# Mutations in a minibinder against an Amycolatopsis DUF6314 protein

The binder covered a surface of β-strands and adjoining loops on a DUF6314 domain-containing protein from Amycolatopsis, where aliphatic and aromatic side chains lay among charged ones. All structures and binding outcomes were computed, and none was measured.

Target sequence: MTGARELFARLPGEWRLRREMPGLARMSGTARFRELEPGVLHYREDGHLTLDDGQVLEVYREYHYRLEDQQIRICFAEPGPPRTLHVLRPGSTGSASDVHLCGPDTYTGHYEFTGEDTFTVRMRVTGPHKDYSILSGYERTTTRTAPTSLSTLDR

Starting binder, 69 residues: MTFAEKVRLAEERARERLRTEPTVYAAVNMNPAGAPPNYIDLRFRLDEDGRLTAVFDNLPPADDPELVD

Folding the sequences together gives this model.
């Protein structure tokens, strides 16, 4: 019931995003999951990152979420063969974690799907010249329960 | 140089390279000079309106990054 397929089916739509790099920067914006094809969602976030001096940068990020048998594969949205960031195998509590190795650096993600309309991501980045965390909170911005299921899209 | 000042320098350098490159990767040191470095990665591009935007963290670095210590 709370497996990968059900989780995947709940992602489409628009989410408010708040992100924090403790002691360094804060970001607020929106994230959107849109179906590209059956079993593939385009993830796009856009926002404003505010630095300690008040400087504001416009920021964005994209991924493709791919539904597999019992897991969700998050891939970088880039040309060429897809590269995996993390694979989510949600447990009974709706949590998942995975590790991505990028050269000498390690990107560890902890994903908590705390409700139908909320989830959080904690990213820890470590390496010879990296040691920081990024905390992201997502809240669905639509207050309706209107379905975004694949059966609706077949009409 | 504060982290914010380093980011501004990275943006300035990236904007020049973006005239000929589709994206520019920068590694910006969050720590002061002389301390062990702690880099965060930014990837700059121009949006469809020509404004500078960034992808903040978690991308693999490209060749020839703008390094800002």
């Amino acid at each position: 019931m709370t497996g990968a397929r059900e989780l995947f089916a709940r992602l489409p739509g628009e989410w408010r995003l708040r992100r924090e790099m403790p002691g360094l920067a804060r970001m607020s914006g929106t994230a959107r999951f849109r179906e590209l094809e059956p079993g593939v969602l385009h993830y796009r976030e856009d926002g404003h990152l505010t630095l300690d001096d008040g400087q504001v940068l416009e920021v964005y990020r994209e991924y493709h979420y791919r539904l597999e048998d019992q897991q969700i594969r998050i891939c970088f949205a880039e040309p060429g063969p897809p590269r995996t960031l993390h694979v989510l195998r949600p447990g009974s509590t709706g949590s998942a974690s995975d590790v991505h190795l990028c050269g000498p650096d390690t990107y560890t993600g902890h994903y908590e799907f705390t409700g139908e309309d909320t989830f959080t991501v904690r990213m820890r980045v470590t390496g010879p010249h990296k040691d920081y965390s990024i905390l992201s909170g997502y809240e669905r911005t639509t207050t309706r329960t209107a379905p975004t299921s694949l059966s609706t899209l077949d009409r | 140089m504060t982290f914010a000042e380093k980011v501004r320098l990275a943006e300035e350098r990236a904007r020049e390279r973006l005239r000929t490159e589709p994206t520019v990767y920068a590694a910006v040191n969050m720590n002061p000079a002389g301390a062990p470095p702690n880099y965060i990665d930014l990837r700059f591009r121009l949006d469809e309106d020509g404004r500078l935007t960034a992808v903040f963290d978690n991308l693999p670095p490209a060749d020839d990054p703008e390094l800002v210590d």

At the start, the binder's first helix lay against target L24, L51 and L57, its second strand reached target H129, K130 and Y132, and its third strand formed backbone hydrogen bonds with target E58 and Y60. Each candidate was made by mutating the template, meaning the best binder up to that point.

## E to I at position 66

Binder E66, in the fourth strand, had no stable contact with the target. With isoleucine there, the predicted association was on par with that of the template, which was retained. The new residue also made no lasting contact, which probably explained the indifference.

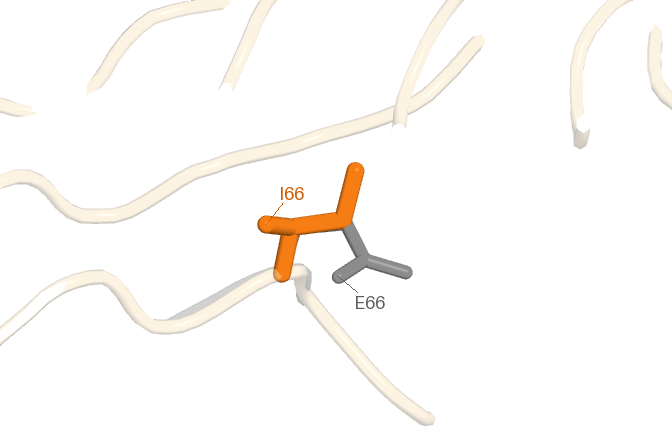
E to I at position 66, with the old side chain gray and the new one orange; target residues, blue in close-ups, are too distant to appear. Throughout, dashed lines are the polar contacts of just the one model drawn; some don't hold up in repeat predictions, and the text doesn't count them.

## I to Y at position 40 and R to W at position 45

In the second strand, binder I40 touched target M21 and Y132, while binder R45 hydrogen-bonded to target Y60 near the like-charged target R44. With both mutations, the modelled complex seemed more loosely bound, and the pair was dropped.

The tyrosine kept the same partners, but the tryptophan lay against target A77, E78 and P79. Binder F56 also lost contact with target M21 and L49. A disturbed third strand may have been the cost, though neither mutation could be singled out.

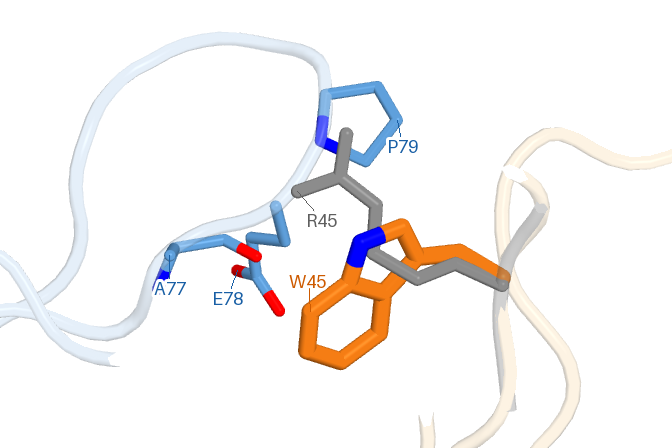
R to W at position 45 beside target A77, E78 and P79, with the old binder overlaid on the new pose.

## D to E at position 41

Binder D41, in the second strand, formed a salt bridge with target K130. All told, the glutamate variant was predicted to bind about as well as the template and was not adopted. The bridge survived, suggesting that the flexible lysine could accommodate either length of acid.

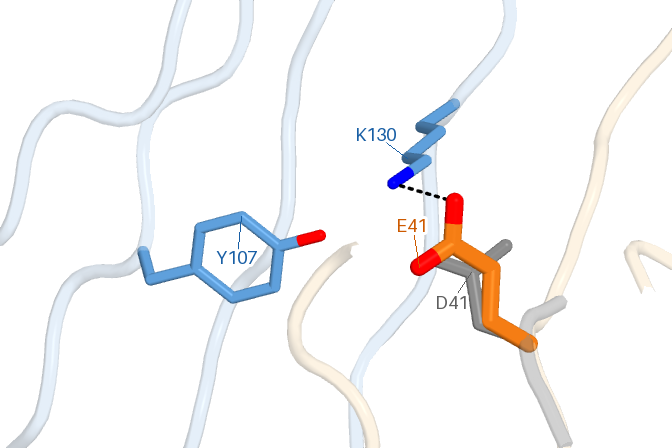
D to E at position 41, with target Y107 and K130.

## I to V at position 40 and V to T at position 55

Binder I40 rested on target M21 and Y132, and binder V55, in the third strand, on target Y60 and R61. This pair of mutations was predicted to tighten binding, and the candidate became the template.

The smaller valine kept both partners. The threonine still touched target R61 and added a hydrogen bond to the backbone of target Y60. Gaining a hydroxyl while keeping a strand-friendly branched shape plausibly helped, but the two mutations were not separated.

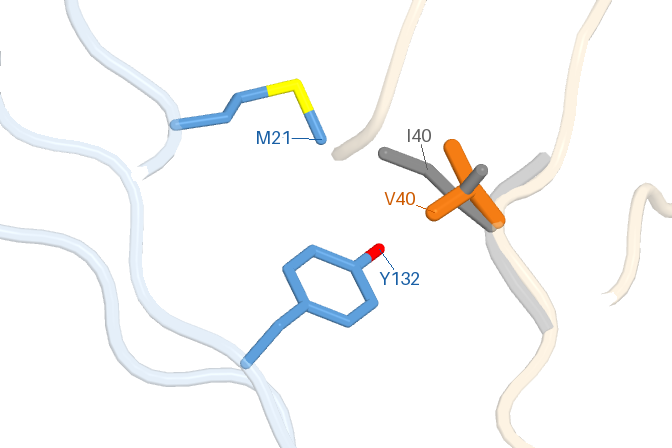
I to V at position 40, with target M21 and Y132.

## N to D at position 38 and P to V at position 61

Both positions lay in loops. Binder N38 touched target K130 and D131 and hydrogen-bonded to the latter's backbone, while binder P61 met target C102. For the double mutant, the computed association was disfavored relative to the template, which stayed.

The aspartate preserved the asparagine's contacts, whereas the valine only grazed the target. Negative charge beside target D131 or poorer packing against target C102 could have been responsible.

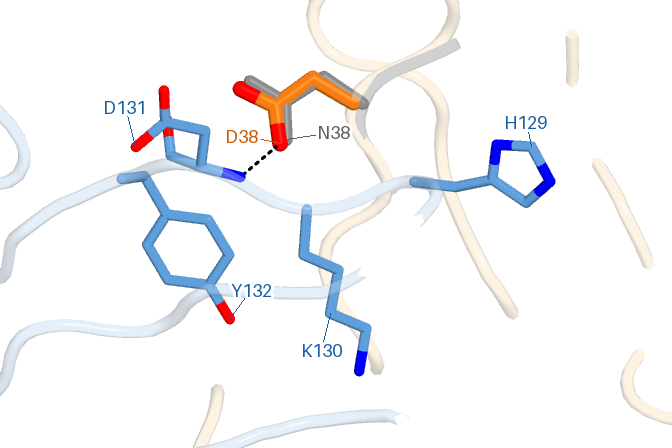
N to D at position 38, with target H129, K130, D131 and Y132.

## V to I at position 7 and P to F at position 60

Binder V7, in the first helix, touched target L51, and binder loop residue P60 skimmed target E78, R83 and C102. With the larger residues, the modelled complex seemed about as tightly bound, and the template stood.

The isoleucine also reached target L57 and the phenylalanine settled against target E78 and R83, while binder V40 lost target Y132. The added packing brought no evident net gain.

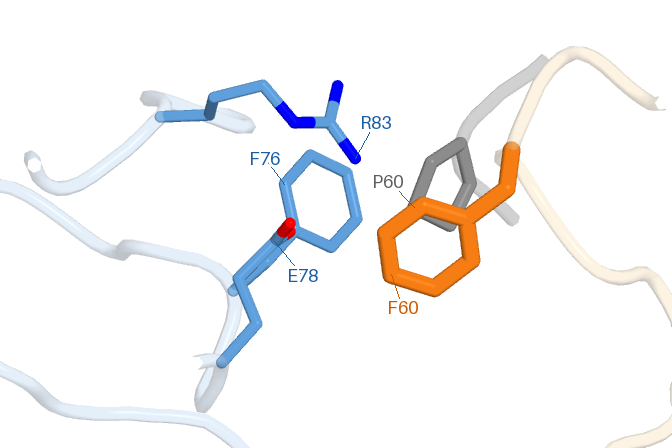
P to F at position 60, with target F76, E78 and R83.

## N to L at position 38, A to V at position 54 and P to F at position 61

Binder N38 bonded to the backbone of target D131, binder A54 paired the third strand with target E58 and Y60, and binder P61 touched target C102. Overall, the variant was predicted to bind more weakly and was set aside.

The valine maintained the pairing and reached target L57 and V59. However, the leucine gave up the hydrogen bond and the phenylalanine found no stable partner, so losses in the loops may have outweighed the new packing.

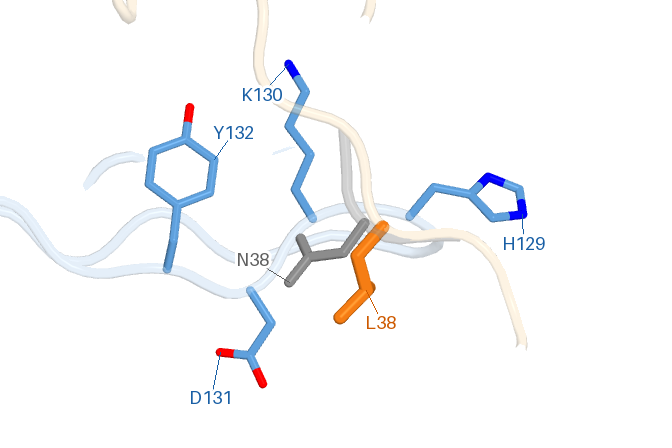
N to L at position 38, with target H129, K130, D131 and Y132.

## N to P at position 58

Binder N58, in the loop after the third strand, lay against target Y107. Proline here gave tighter predicted binding and entered the template.

Its ring nestled among target F76, L85, Y107 and M123. The backbones of binder F56, D57 and P58 gained hydrogen bonds to target R61, and binder D57 also bonded to target Y107. Proline probably both filled a hydrophobic pocket and held the loop in a shape suited to these bonds.

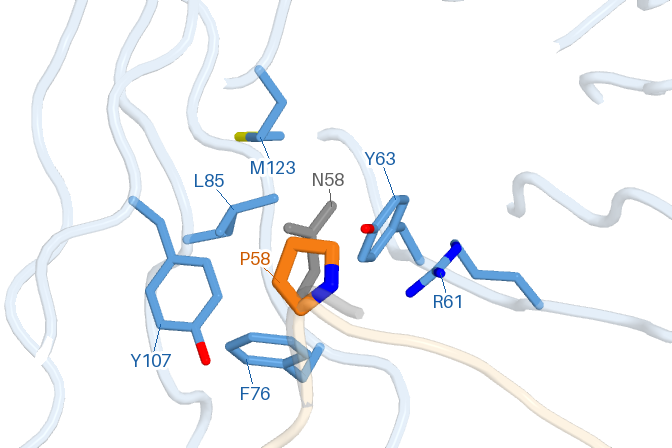
N to P at position 58, with target R61, Y63, F76, L85, Y107 and M123.

## A to K at position 27, M to A at position 30 and T to L at position 53

Binder A27, in the first strand, had no stable target contact. Binder loop residue M30 touched target L24 and Y132, and binder T53, in the third strand, touched target E58 and Y60. The triple mutant's predicted association was favored over the template's, and all three mutations were carried forward.

The leucine kept the threonine's partners and may have covered the ring of target Y60 better. The alanine only brushed target L24, and the lysine approached the like-charged target K130. Elsewhere, binder F3 gained target L51 and binder R45 packed against target Y60. No single mutation could be credited.

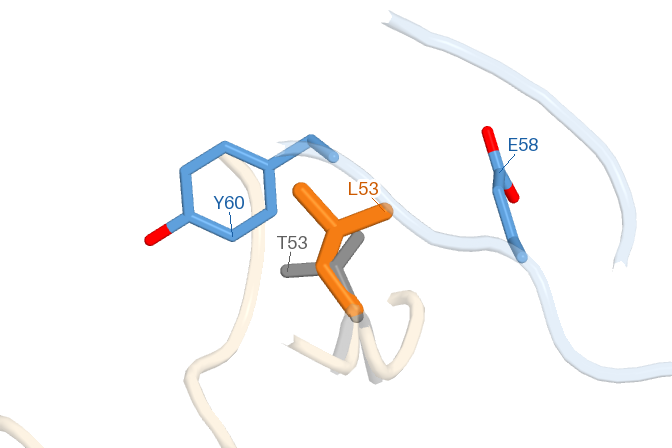
T to L at position 53, with target E58 and Y60.

## R to F at position 8 and L to T at position 59

Binder R8, in the first helix, formed a salt bridge with target D53 and touched target Q55. Binder loop residue L59 grazed target F76 and C102. With both replaced, the modelled complex seemed more loosely bound, and the template was kept.

The phenylalanine retained only target Q55, and the threonine skimmed target C102. The backbone bonds from binder F56 and D57 to target R61 disappeared, suggesting an unfavorable shift in the loop.

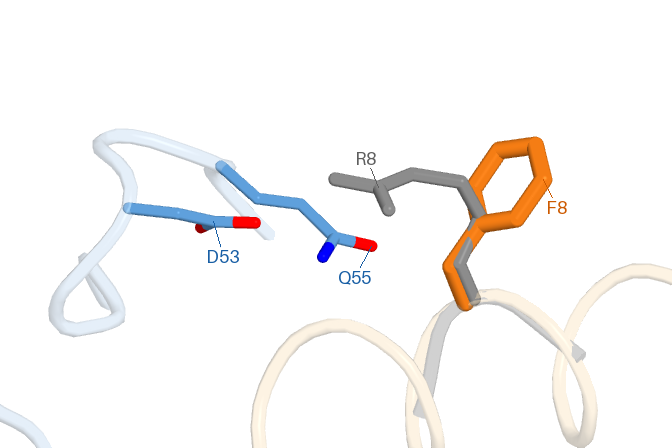
R to F at position 8 in the double mutant, with target D53 and Q55.

## R to F at position 8 alone

This candidate replaced only binder R8, the salt-bridge partner of target D53. On balance, it was predicted to bind much like the template and was not adopted. The phenylalanine again touched only target Q55. The bridge thus appeared dispensable, which implicated threonine at position 59, alone or in combination, in the preceding loss.

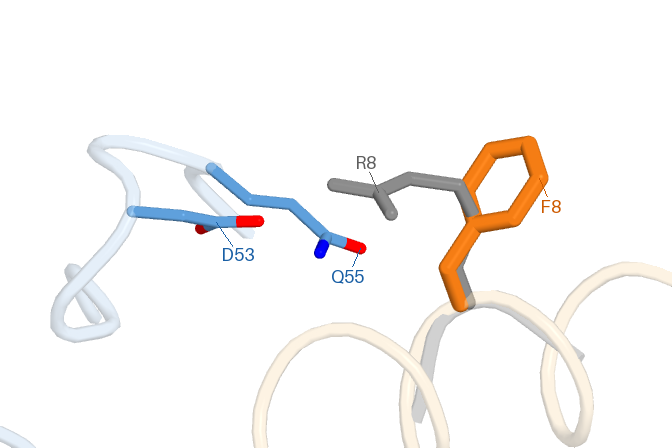
R to F at position 8 alone, with target D53 and Q55.

## A to G at position 4

Binder A4, in the first helix, touched target L51 and D53 and made a backbone hydrogen bond to target Q55. Glycine left predicted binding about the same, and the template remained. The side-chain packing vanished, but the backbone now bonded to target D52 as well as Q55, perhaps compensating.

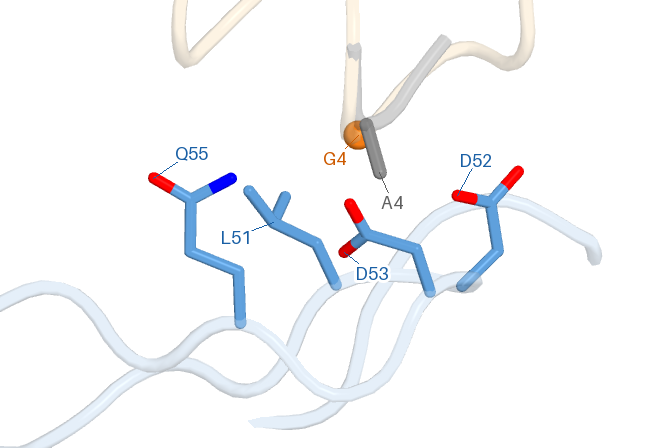
A to G at position 4, with target L51, D52, D53 and Q55.

## Y to R at position 39 and R to I at position 51

Binder Y39, in the second strand, leaned on target H129 and paired with its backbone. Binder R51, in the third strand, scarcely reached target E58. The double mutant's computed association was on par with the template's, and neither mutation was kept. The same contacts persisted, consistent with a backbone bond that depended little on the side chain.

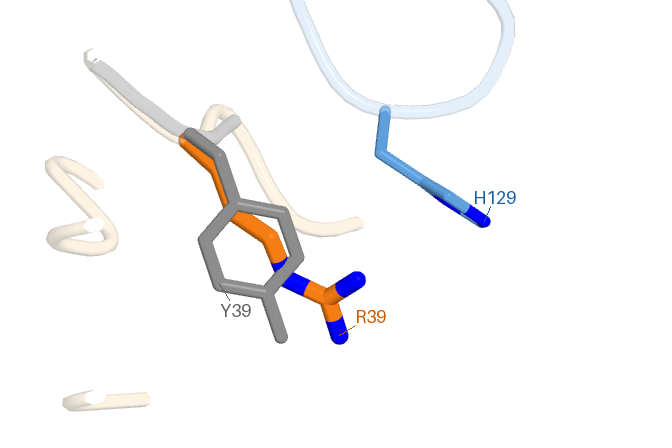
Y to R at position 39, with target H129.

## A to I at position 54, D to Y at position 57 and P to H at position 58

Binder A54 paired with target E58 and Y60, and binder P58 occupied the hydrophobic pocket. Binder D57 hydrogen-bonded to target R61, Y107 and Y132 and formed a salt bridge with target K130. With the three mutations, the modelled complex seemed far more loosely bound, and the candidate was discarded.

The isoleucine touched target L57 and V59 but lost the backbone bond to target E58. The tyrosine merely rested on target R61, and the histidine only grazed target Y107. Losing both the polar network and the pocket contacts probably explained the large drop.

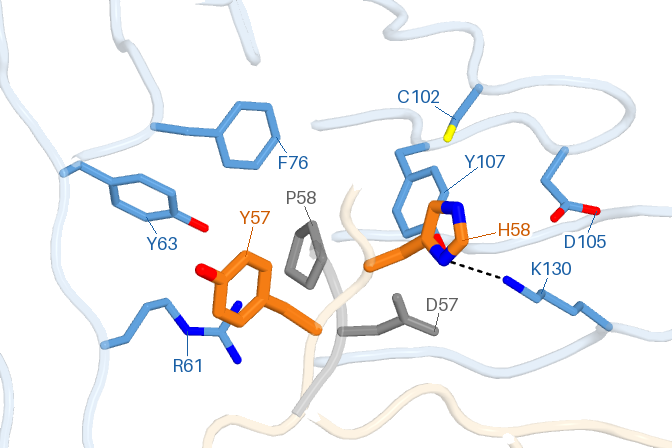
D to Y at position 57 and P to H at position 58, with target residues including R61, F76, Y107 and K130.

## A to V at position 54, P to N at position 58 and L to P at position 59

Binder A54 supplied strand pairing, P58 sat in the pocket, and L59 lightly touched target F76 and C102. All told, this variant was predicted to bind far more weakly and was dropped.

The valine preserved the pairing and the relocated proline met target C102 and Y107. The asparagine, however, only brushed target F76, and binder D57 lost its backbone bond to target R61. Proline one position along apparently could not substitute for proline in the pocket.

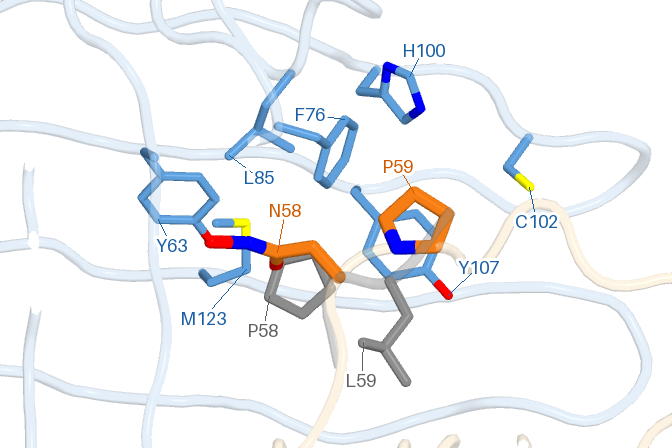
P to N at position 58 and L to P at position 59, with target residues including F76, L85, C102, Y107 and M123.

## N to R at position 38, D to W at position 57 and L to S at position 59

Binder N38 bonded to target D131, binder D57 engaged target R61, Y107, K130 and Y132, and binder L59 skimmed target F76 and C102. Together, the mutations gave much looser predicted binding, and the template held.

The arginine kept the bond to target D131, and the serine grazed target C102. The tryptophan lay on target R61 and F76 without the aspartate's polar bonds, while binder P58 lost target R61 and M123. Bulk at position 57 may have displaced the loop, although its effect was not isolated.

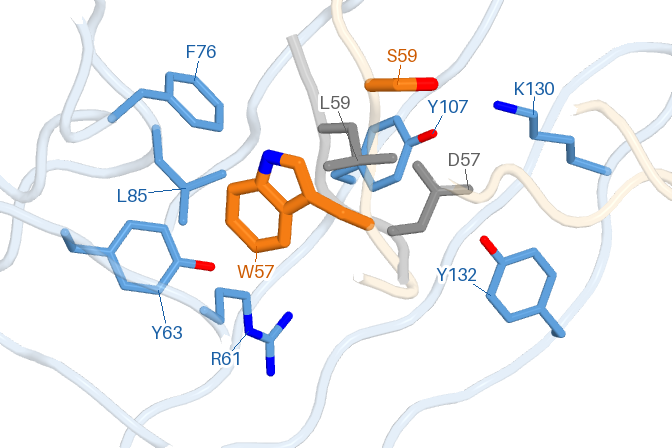
D to W at position 57 and L to S at position 59, with target residues including R61, F76, Y107, K130 and Y132.

## N to L at position 38 and F to L at position 56

Binder N38 contacted target K130 and D131, while binder F56, ending the third strand, lay among target M21, L49, L57 and V59. With leucine at both positions, the predicted association was on par with that of the template, which was retained.

Binder L38 touched target Y132 instead. Binder L56 kept target M21 and L49 and the backbone bond to target R61. A smaller hydrophobic residue seemed sufficient there, and the hydrogen bond from position 38 appeared nonessential.

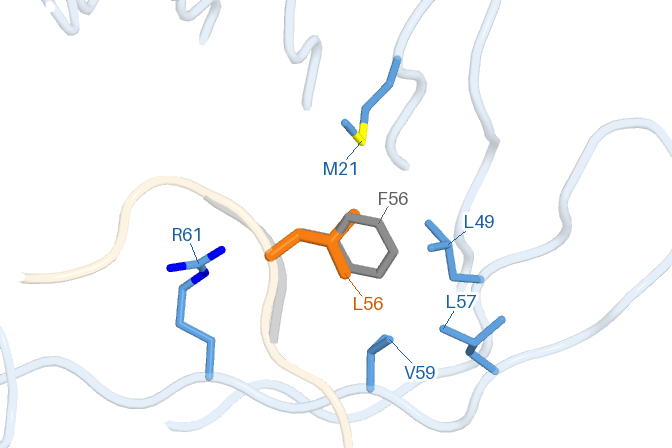
F to L at position 56, with target M21, L49, L57, V59 and R61.

## The resulting design and the target's preferences

The best design combined A to K at position 27, M to A at position 30, I to V at position 40, T to L at position 53, V to T at position 55 and N to P at position 58. Its predicted binding was far better than that of the starting binder, and its interface was modelled with confidence.

Final sequence: MTFAEKVRLAEERARERLRTEPTVYAKVNANPAGAPPNYVDLRFRLDEDGRLLATFDPLPPADDPELVD

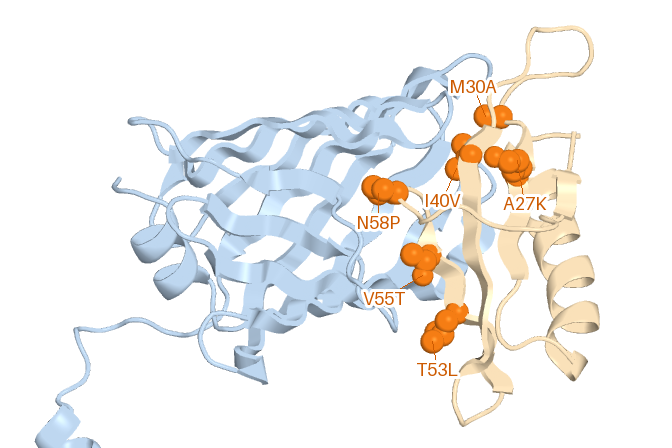
The final complex, with the target pale blue, the binder pale orange and side chains that differ from the start as orange spheres.

The predictions favored an interface centered on the binder's third strand and the loop after it. The clearest preference was for proline at position 58, seated among target F76, L85, Y107 and M123. Beside it, they favored aspartate at 57 for target Y107, K130 and Y132, and accepted phenylalanine or leucine at 56. Alanine sufficed for strand pairing at 54, while leucine at 53, threonine at 55 and valine at 40 were supported only as parts of combined changes.

Around this core, the favored designs kept hydrophobic residues at binder positions 3 and 7 against the target's leucines, and an acid at 41 facing target K130. Positions 4, 8, 39, 51 and 66 tolerated the mutations tried. The predictions disfavored combinations that placed bulky aromatics at 57 or at 40 and 45, removed proline from 58 or 61, or put a small polar residue at 59.